Substitutions at a nanobody's interface with a TNase-like domain

The starting design is a 123-residue nanobody that lies against a mostly helical face of a TNase-like domain-containing protein from Actinomycetota, touching it with all three CDRs and part of the framework. Structures and outcomes here are computed, so every statement about binding rests on a prediction, with nothing measured.

Target sequence: MVERVVDGDTVDIRIDGTEERVRLIGIDTPETQKLDSPAECYGSEASTYTEALLPVGTRVRLERDTVGRDHYGRLLGYIHRLDDDLFVNYDILRQGYAQPLTIDPNTIHAATFATAARLAEADNLGLWAACAG

Starting nanobody: QVQLVESGGGLAKPGGSLRLSCVATGTISSIFSMGWYRQAPGKDRELVAEINSEGFINYADSVKGRFTISRDDAKNAVYLQMSDLKSEDTAVYYCNIVLLRGGTLFGEIDRYWGQGTRVTVSS

A model of the two together, with the target as the first chain:
């Protein structure tokens, strides 16, 4: 169950009574807040989009890849909404709110995500229109 | 060579419903996705809804909750059920298919478009 959206590619969810921070595999949304650097183009837009997809209390299923946690202890996963099976990682990417990011060995959807990003760019969606140039 | 045959457009009143259909025929090797775009007068063509070969679906924000995309893999067909139609849905709707050249996600993609079917929503 979603507790809060941290930024466009990071969400806190409650699993079996335990709060976990989940990093969405395969995508890299622009940063909204960085120490010592300016916010990246389209970062607030991406964060807002992810909040709209995952309101507090949204029921989700976590799909795993090969490596389940990063060095910071965050869960690494793919999020699907239970009510309509929307694939959140894929939708964020296909609609132009993220660039693809593949980190071995978590590659189960990497080729599909690369193609989705090419289509988002061809359609001039989101960051592809707003940040060109 | 791929041919797309669209049907189901027409005139509707606000709050009404229409169902668009599109059937792909010809040399169809590896489909990545099928979907619907629309273009209103004076505007750019925009994605309305798309479903890929793995069943992953995308909708434009303006149609979420009102439109439903589906596909029939046996017929290489894609459908758009449009409900609660609004005047801003007035546009020419184009069927789109994305094919993987050489059958691989790592290769080039080919895009094909239908001729368009007009949807008009007016009182």
């Amino acid at each position: 169950m979603v507790e809060r959206v941290v930024d466009g590619d990071t969400v806190d969810i409650r699993i079996d009574g335990t709060e976990e921070r989940v990093r969405l595999i395969g995508i890299d949304t622009p940063e909204t807040q960085k120490l010592d650097s300016p916010a990246e183009c389209y970062g607030s837009e991406a964060s807002t989009y992810t909040e709209a997809l995952l309101p507090v209390g949204t029921r989700v299923r976590l799909e795993r890849d090969t490596v389940g946690r990063d060095h910071y202890g965050r869960l690494l996963g793919y999020i699907h909404r239970l009510d309509d099976d929307l694939f959140v990682n894929y939708d964020i990417l296909r609609q132009g709110y993220a660039q693809p990011l593949t980190i071995d060995p978590n590659t189960i959807h990497a080729a599909t995500f690369a193609t989705a990003a090419r289509l988002a760019e061809a359609d001039n969606l989101g960051l592809w229109a707003a940040c060109a140039g | 060579q791929v041919q797309l045959v669209e049907s189901g457009g027409g005139l509707a009143k606000p709050g009404g419903s229409l169902r668009l259909s599109c059937v792909a025929t010809g040399t169809i090797s590896s489909i990545f996705s099928m979907g619907w775009y629309r273009q209103a007068p004076g505007k750019d063509r925009e994605l309305v809804a798309e479903i890929n070969s793995e069943g992953f679906i995308n909708y434009a924000d303006s149609v979420k909750g009102r439109f439903t995309i589906s596909r029939d893999d046996a017929k290489n067909a894609v459908y758009l059920q449009m409900s609660d139609l609004k005047s801003e849905d007035t546009a020419v709707y184009y069927c789109n298919i994305v094919l993987l050249r050489g059958g691989t996600l790592f290769g080039e993609i080919d895009r094909y478009w239908g001729q368009g079917t007009r949807v008009t929503v007016s009182s």

Numbering is sequential along each chain, with no antibody scheme. The binder's CDR2 covers target Phe87, Tyr90, Asp91 and Arg94, while CDR1 and CDR3 rest along the helix carrying target Thr112, Thr115, Arg118 and Leu119. Each candidate is compared with the parent sequence, meaning the best design so far. Substitutions always refer to the binder.

The first candidate is E50Y in CDR2, where the glutamate forms a salt bridge with target Arg94. It is predicted to bind far worse, and no reliable pose emerges. Tyrosine is bulkier and uncharged, so it probably both crowds the site and leaves the arginine without its counter-charge.

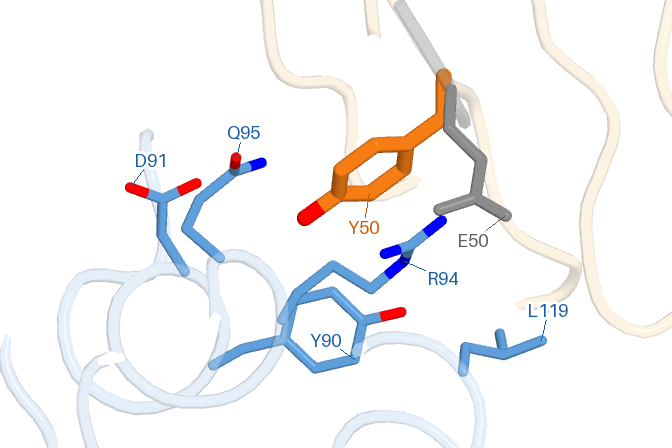
E50Y near target Tyr90, Asp91 and Arg94, with the old side chain in gray, the new one in orange and target residues in blue. Only one of the repeated predictions is pictured each time, with dashes for its possible hydrogen bonds; a bond that most other predictions lack is treated as absent in the text.

Next come F56Y, L105F, G107D and R111L together. Binder Phe56 packs against target Phe87, Tyr90 and Thr112, and Leu105 against target Ala111. The backbones of Leu105 and Gly107 hydrogen-bond to target Arg118, while binder Arg111 touches target Leu119 and pairs with Asp123. The predicted loss is large. Tyr56 now lies against target His80 and Phe87, and the three new CDR3 residues only graze the surface. Losing the salt bridge and backbone bonds may matter, but no single substitution can be blamed.

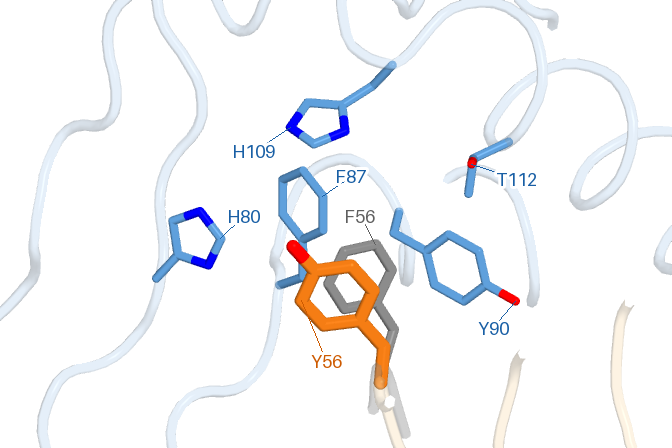
F56Y with target His80, Phe87, Tyr90, His109 and Thr112.

S33N changes a CDR1 serine that just brushes target Leu119. It comes out behind in the prediction. The asparagine does pack against Leu119, but binder Asn52 and Asn58 lose their hydrogen bonds to target Tyr90 and Asp91. The larger side chain may be nudging CDR2 out of position.

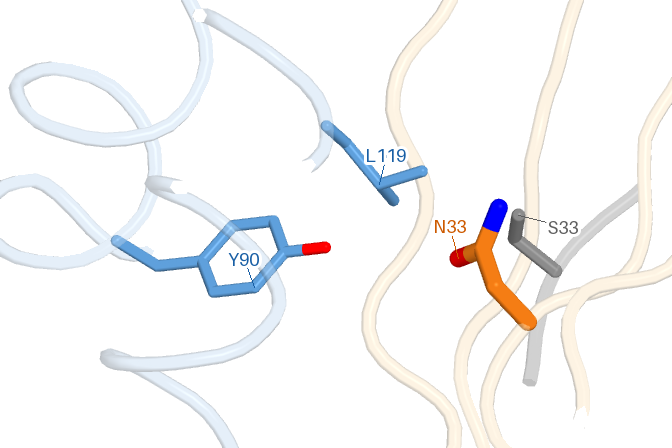
S33N beside target Tyr90 and Leu119.

N58I replaces a CDR2 asparagine that lies against target Tyr90 and Arg94 and hydrogen-bonds to Asp91. Predicted binding is improved, and this becomes the parent sequence. Isoleucine gives up the hydrogen bond and packs against all three residues. It likely suits the tyrosine ring and the hydrocarbon parts of the charged side chains better than an amide does.

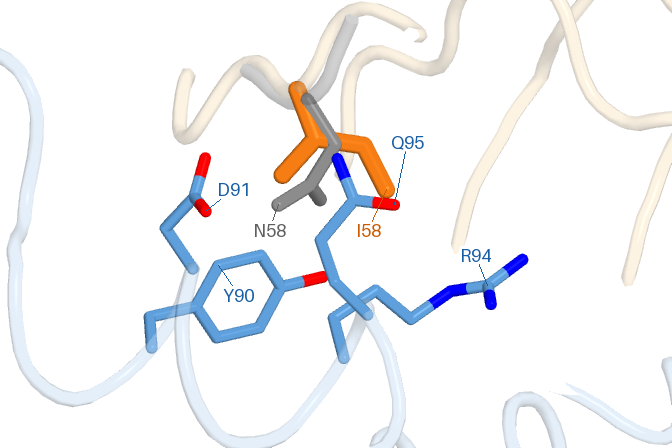
N58I among target Tyr90, Asp91, Arg94 and Gln95.

Another candidate combines F32Q, E50V, E54Y and R111L. In the parent sequence, Phe32 rests on target Thr112, Thr115 and Leu119, Glu54 hydrogen-bonds to Thr112, and Glu50 and Arg111 make the salt bridges. By the model, this variant is much less likely to bind. It docks differently, with Tyr54 against target Thr66, Asp104 and Pro105, Val50 on target Ile108, Leu111 on target Ala111, and Gln32 hardly engaged. Removing both charge pairs and an aromatic contact probably leaves too little to hold the original pose.

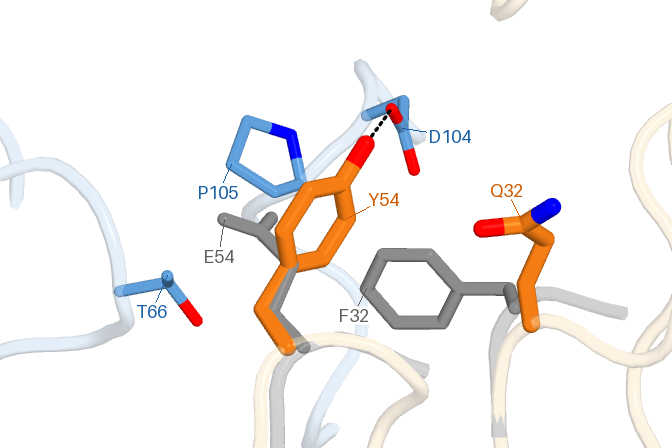
F32Q and E54Y with target Thr66, Asp104 and Pro105, the old binder laid onto the new pose.

N52T alters the CDR2 asparagine that hydrogen-bonds to target Tyr90. Predicted binding is essentially unchanged, so the parent sequence stays. Threonine packs against the tyrosine instead, and binder Phe56 loses a contact with target His109. The hydrogen bond appears to be replaceable.

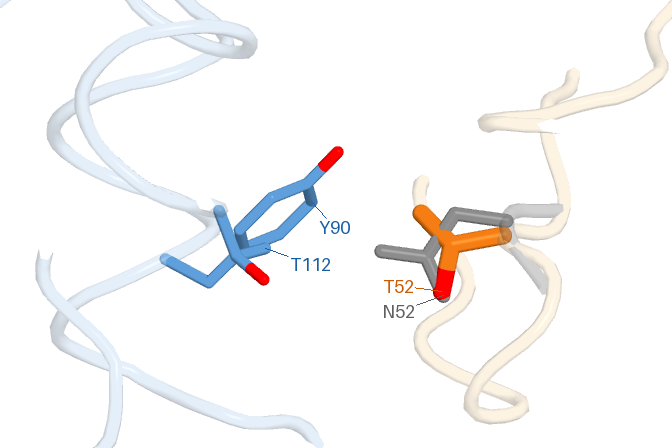
N52T near target Tyr90 and Thr112.

In CDR3, F106P swaps out a ring that lies on target Ala111 and Ala114. The prediction is about level, and it is not kept. Proline makes only a glancing contact with Ala111, which suggests that the ring contributes little, or that a stiffer loop makes up for it.

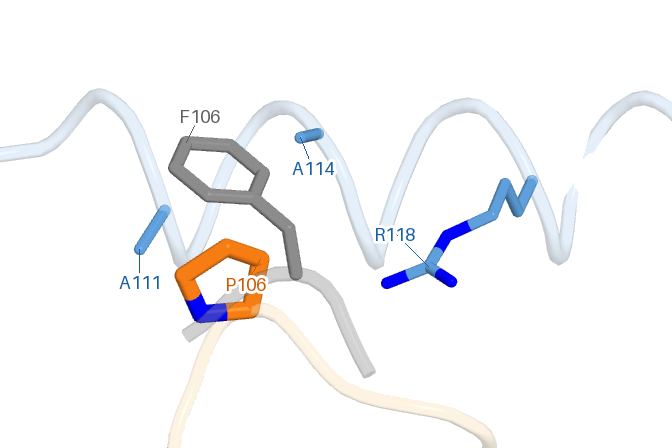
F106P with target Ala111, Ala114 and Arg118.

F32Y, F56L, Y59Q and L105F are then tried as a set. Binder Phe32 sits on target Thr112, Thr115 and Leu119, and Phe56 on target Phe87, Tyr90, His109 and Thr112. The Tyr59 backbone hydrogen-bonds to target Gln95, and Leu105 touches target Ala111. The set is predicted to bind worse. Tyr32 and Leu56 both lose Thr112, Leu56 also loses His109, and Gln59 scarcely reaches Gln95. Phe105 adds target Ala114 and a backbone bond to Arg118, apparently too little to offset thinner packing elsewhere, though the effects cannot be separated.

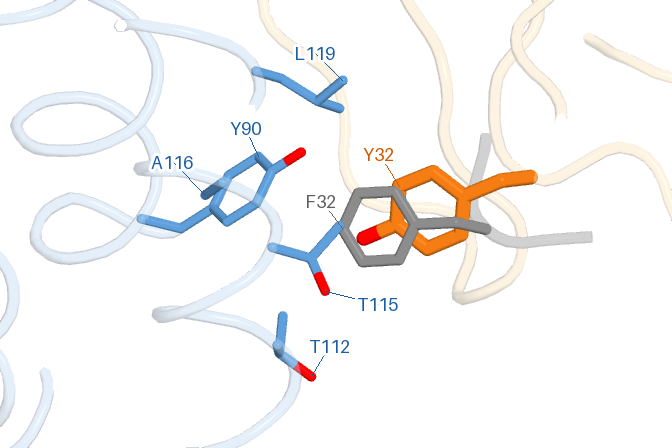
F32Y with target Tyr90, Thr112, Thr115 and Leu119.

E50Y returns, now alongside Ile58, again replacing the partner of target Arg94. Predicted binding is sharply reduced, and once more the model cannot place the binder with confidence. Better packing nearby does not seem to compensate for this substitution.

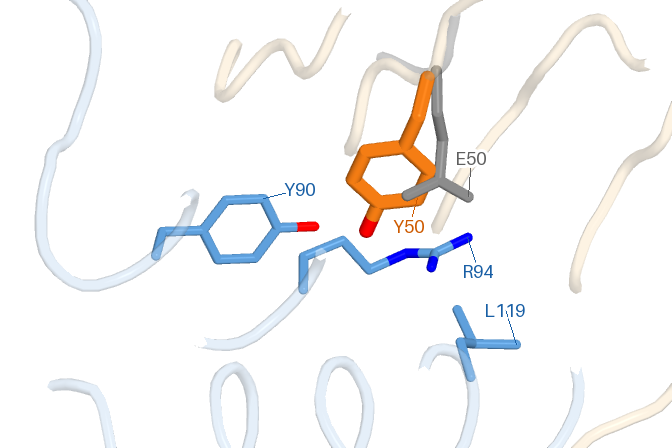
E50Y near target Tyr90, Arg94 and Leu119, the variant laid onto the earlier design's pose.

L105M changes the CDR3 leucine that touches target Ala111. It is predicted to bind about as well and is set aside. Methionine reaches both Ala111 and Thr112 of the target, and its backbone hydrogen-bonds to Thr115. These extra contacts bring no clear benefit, and they do not reveal why.

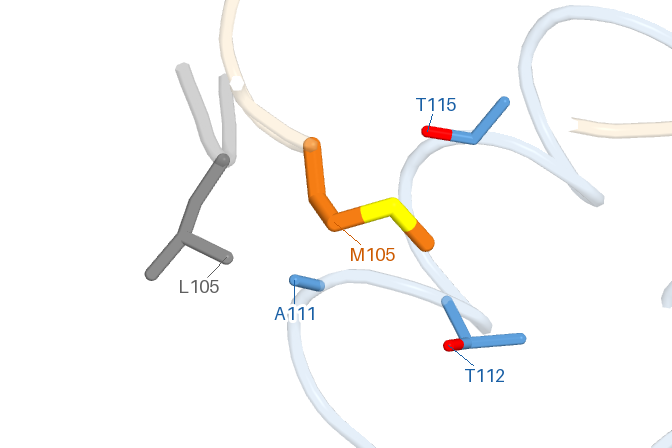
L105M with target Ala111, Thr112 and Thr115.

The next candidate carries N52T, F56Y, F106P and I109Y. Binder Asn52 bonds to target Tyr90, Phe56 covers target Phe87, Tyr90, His109 and Thr112, Phe106 lies on target Ala111 and Ala114, and Ile109 touches target Leu119. It comes out ahead in the prediction, and all four substitutions enter the parent sequence.

Thr52 packs on Tyr90, Tyr56 keeps Phe87 and Tyr90, the Pro106 backbone hydrogen-bonds to target Arg118, and Tyr109 spans Arg118 and Leu119. Binder Phe32 also gains Tyr90 and Leu100 gains target Thr115, while Leu105 and Arg111 lose some packing. N52T and F106P were neutral alone, which points toward the tyrosines or a joint effect. A ring lying across arginine and leucine is chemically attractive, but neither tyrosine is tested by itself.

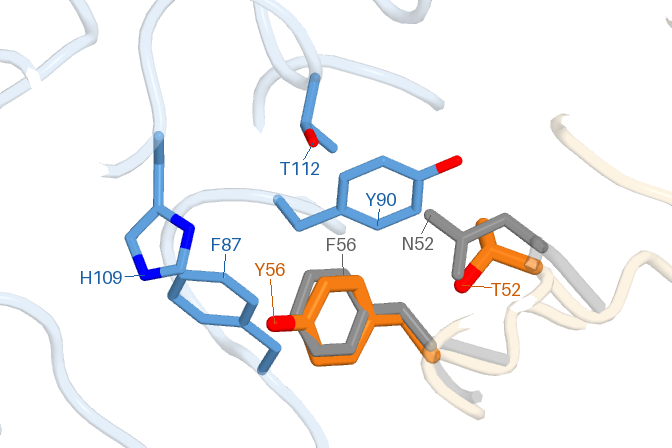
F56Y and N52T with target Phe87, Tyr90, His109 and Thr112.

Y56H, V98A, Y109G and R111Q follow together. Binder Tyr56 packs on target Phe87 and Tyr90, Val98 and Tyr109 share target Leu119, Tyr109 also meets Arg118, and Arg111 pairs with target Asp123. The result is a large predicted loss, with no dependable pose. Stripping cover from Leu119 while removing a salt bridge is a plausible cause, although individual shares are unknown.

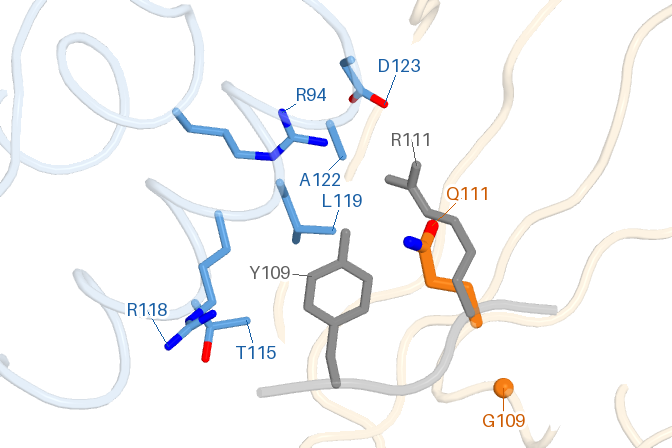
R111Q and Y109G near target Arg118, Leu119 and Asp123, the variant laid onto the earlier design's pose.

I57R changes a CDR2 residue that only skims target Asp91. Predicted binding holds steady, and the parent sequence is retained. Arginine stays just as distant and forms no salt bridge, probably because this side chain points away from the interface.

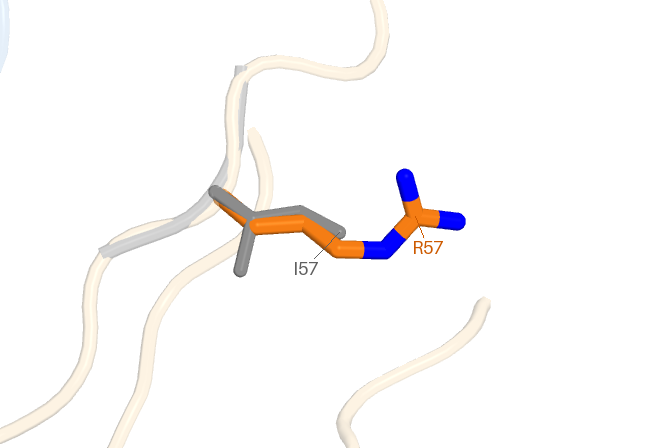
I57R, with no target residue close enough to be drawn.

F32L replaces the CDR1 ring that now touches target Tyr90, Thr112, Thr115 and Leu119. This candidate falls far behind in the prediction. Leucine keeps only a faint contact with Thr115, and binder Leu100 loses its packing there too. Hydrophobicity alone seems insufficient, as the site likely needs the reach and flat shape of the ring.

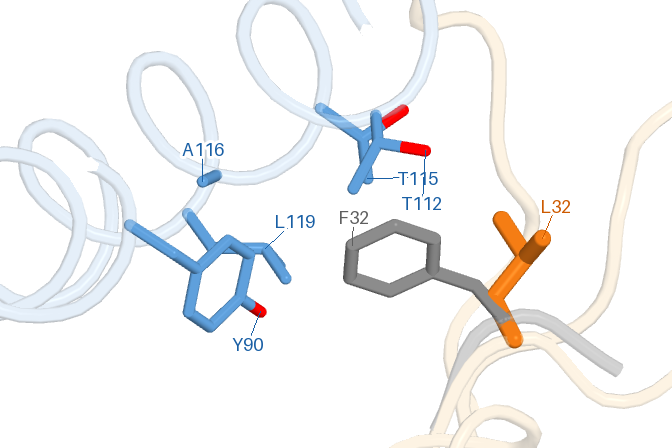
F32L among target Tyr90, Thr112, Thr115 and Leu119.

E108D shortens a CDR3 glutamate that lightly touches target Arg118. There is no clear predicted gain or loss, and it is not carried forward. The aspartate does form a salt bridge with Arg118, but a pair at the edge of an interface may barely repay the cost of displacing water.

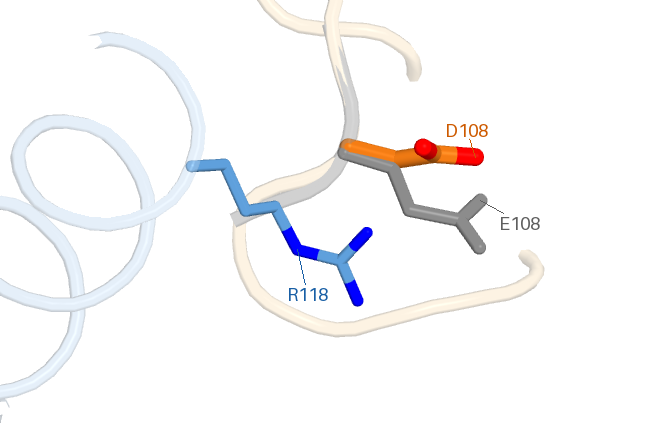
E108D beside target Arg118.

G107R puts a long side chain on a CDR3 glycine that sits loosely by target Ala114, Thr115 and Arg118. It is predicted to bind much worse, and no convincing pose is found. Arginine would bring a positive charge near Arg118, but the earlier set containing G107D also did badly in the prediction. Lack of room or a need for glycine's flexibility would fit both cases.

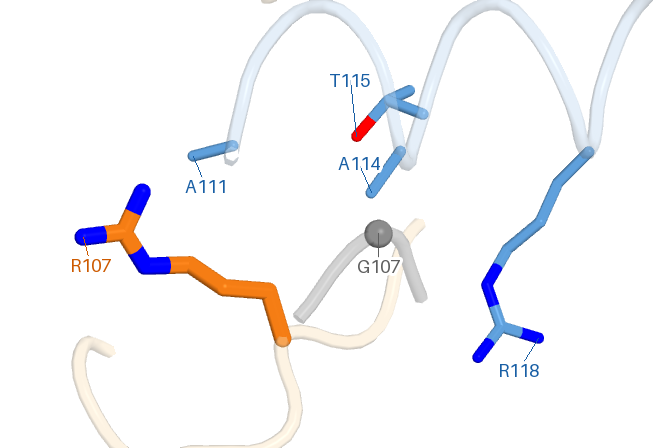
G107R near target Ala114, Thr115 and Arg118, the variant laid onto the earlier design's pose.

P106E replaces the proline whose backbone hydrogen-bonds to target Arg118. By the model it is about as likely to bind, and the parent sequence stands. Glutamate keeps the same backbone bond. With phenylalanine, proline and glutamate all tolerated, the side chain here appears to matter little.

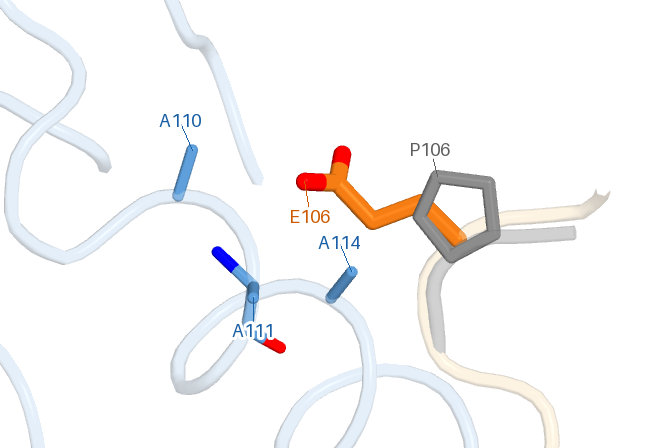
P106E near target Ala110, Ala111 and Ala114.

I58N restores the original residue where isoleucine now packs against target Tyr90, Asp91, Arg94 and Gln95. Predicted binding is reduced, so isoleucine stays. Asparagine recovers the hydrogen bond to Asp91 but packs only on Tyr90 and Arg94. The same preference in two backgrounds suggests that nonpolar packing is worth more here than that bond.

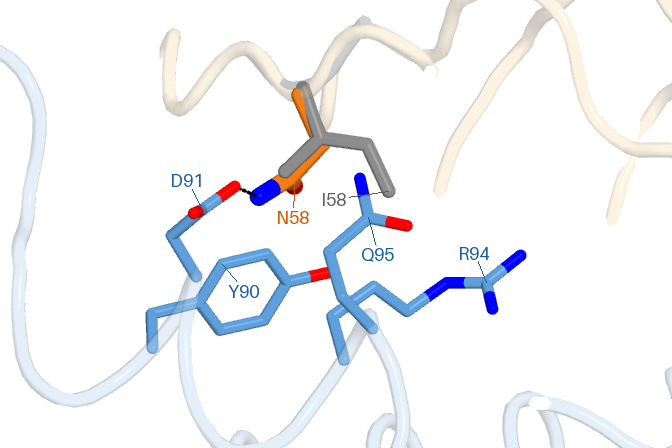
I58N with target Tyr90, Asp91, Arg94 and Gln95.

The best design overall carries N52T, F56Y, N58I, F106P and I109Y. It is predicted to bind far better than the start, with a confidently modelled interface.

Final nanobody: QVQLVESGGGLAKPGGSLRLSCVATGTISSIFSMGWYRQAPGKDRELVAEITSEGYIIYADSVKGRFTISRDDAKNAVYLQMSDLKSEDTAVYYCNIVLLRGGTLPGEYDRYWGQGTRVTVSS

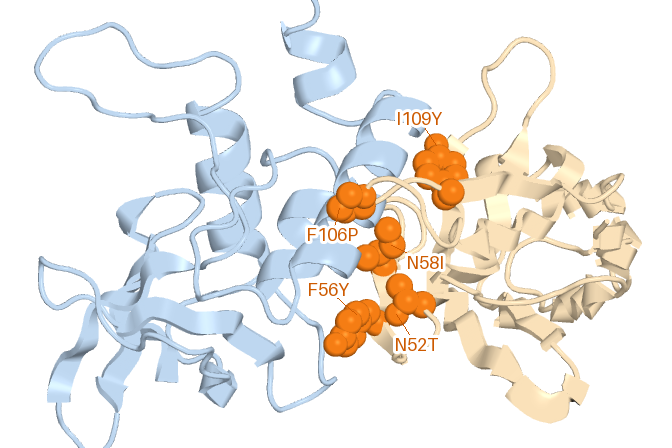
The final complex, with the target in pale blue, the binder in pale orange and the side chains that differ from the start as orange spheres.

For this target, the predictions favor a binder that packs over Tyr90 and Leu119 and supplies partners for Arg94 and Asp123. The clearest preferences on the binder are phenylalanine at 32, glutamate at 50, isoleucine over asparagine at 58, and small residues at 33 and 107. The best design also has tyrosines at 56 and 109, valine at 98 and arginine at 111, though these are only tested in combinations. Its Tyr37 hydrogen-bonds to target Arg94 and Asp123 and is never varied.

Binder positions 52, 57, 105, 106 and 108 tolerate the single substitutions tried, and extra contacts there bring no clear predicted gain by themselves. The predictions argue against shrinking Phe32, putting a bulky neutral residue in place of Glu50, enlarging Ser33 or Gly107, and removing the cover on target Leu119 together with the salt bridge to Asp123.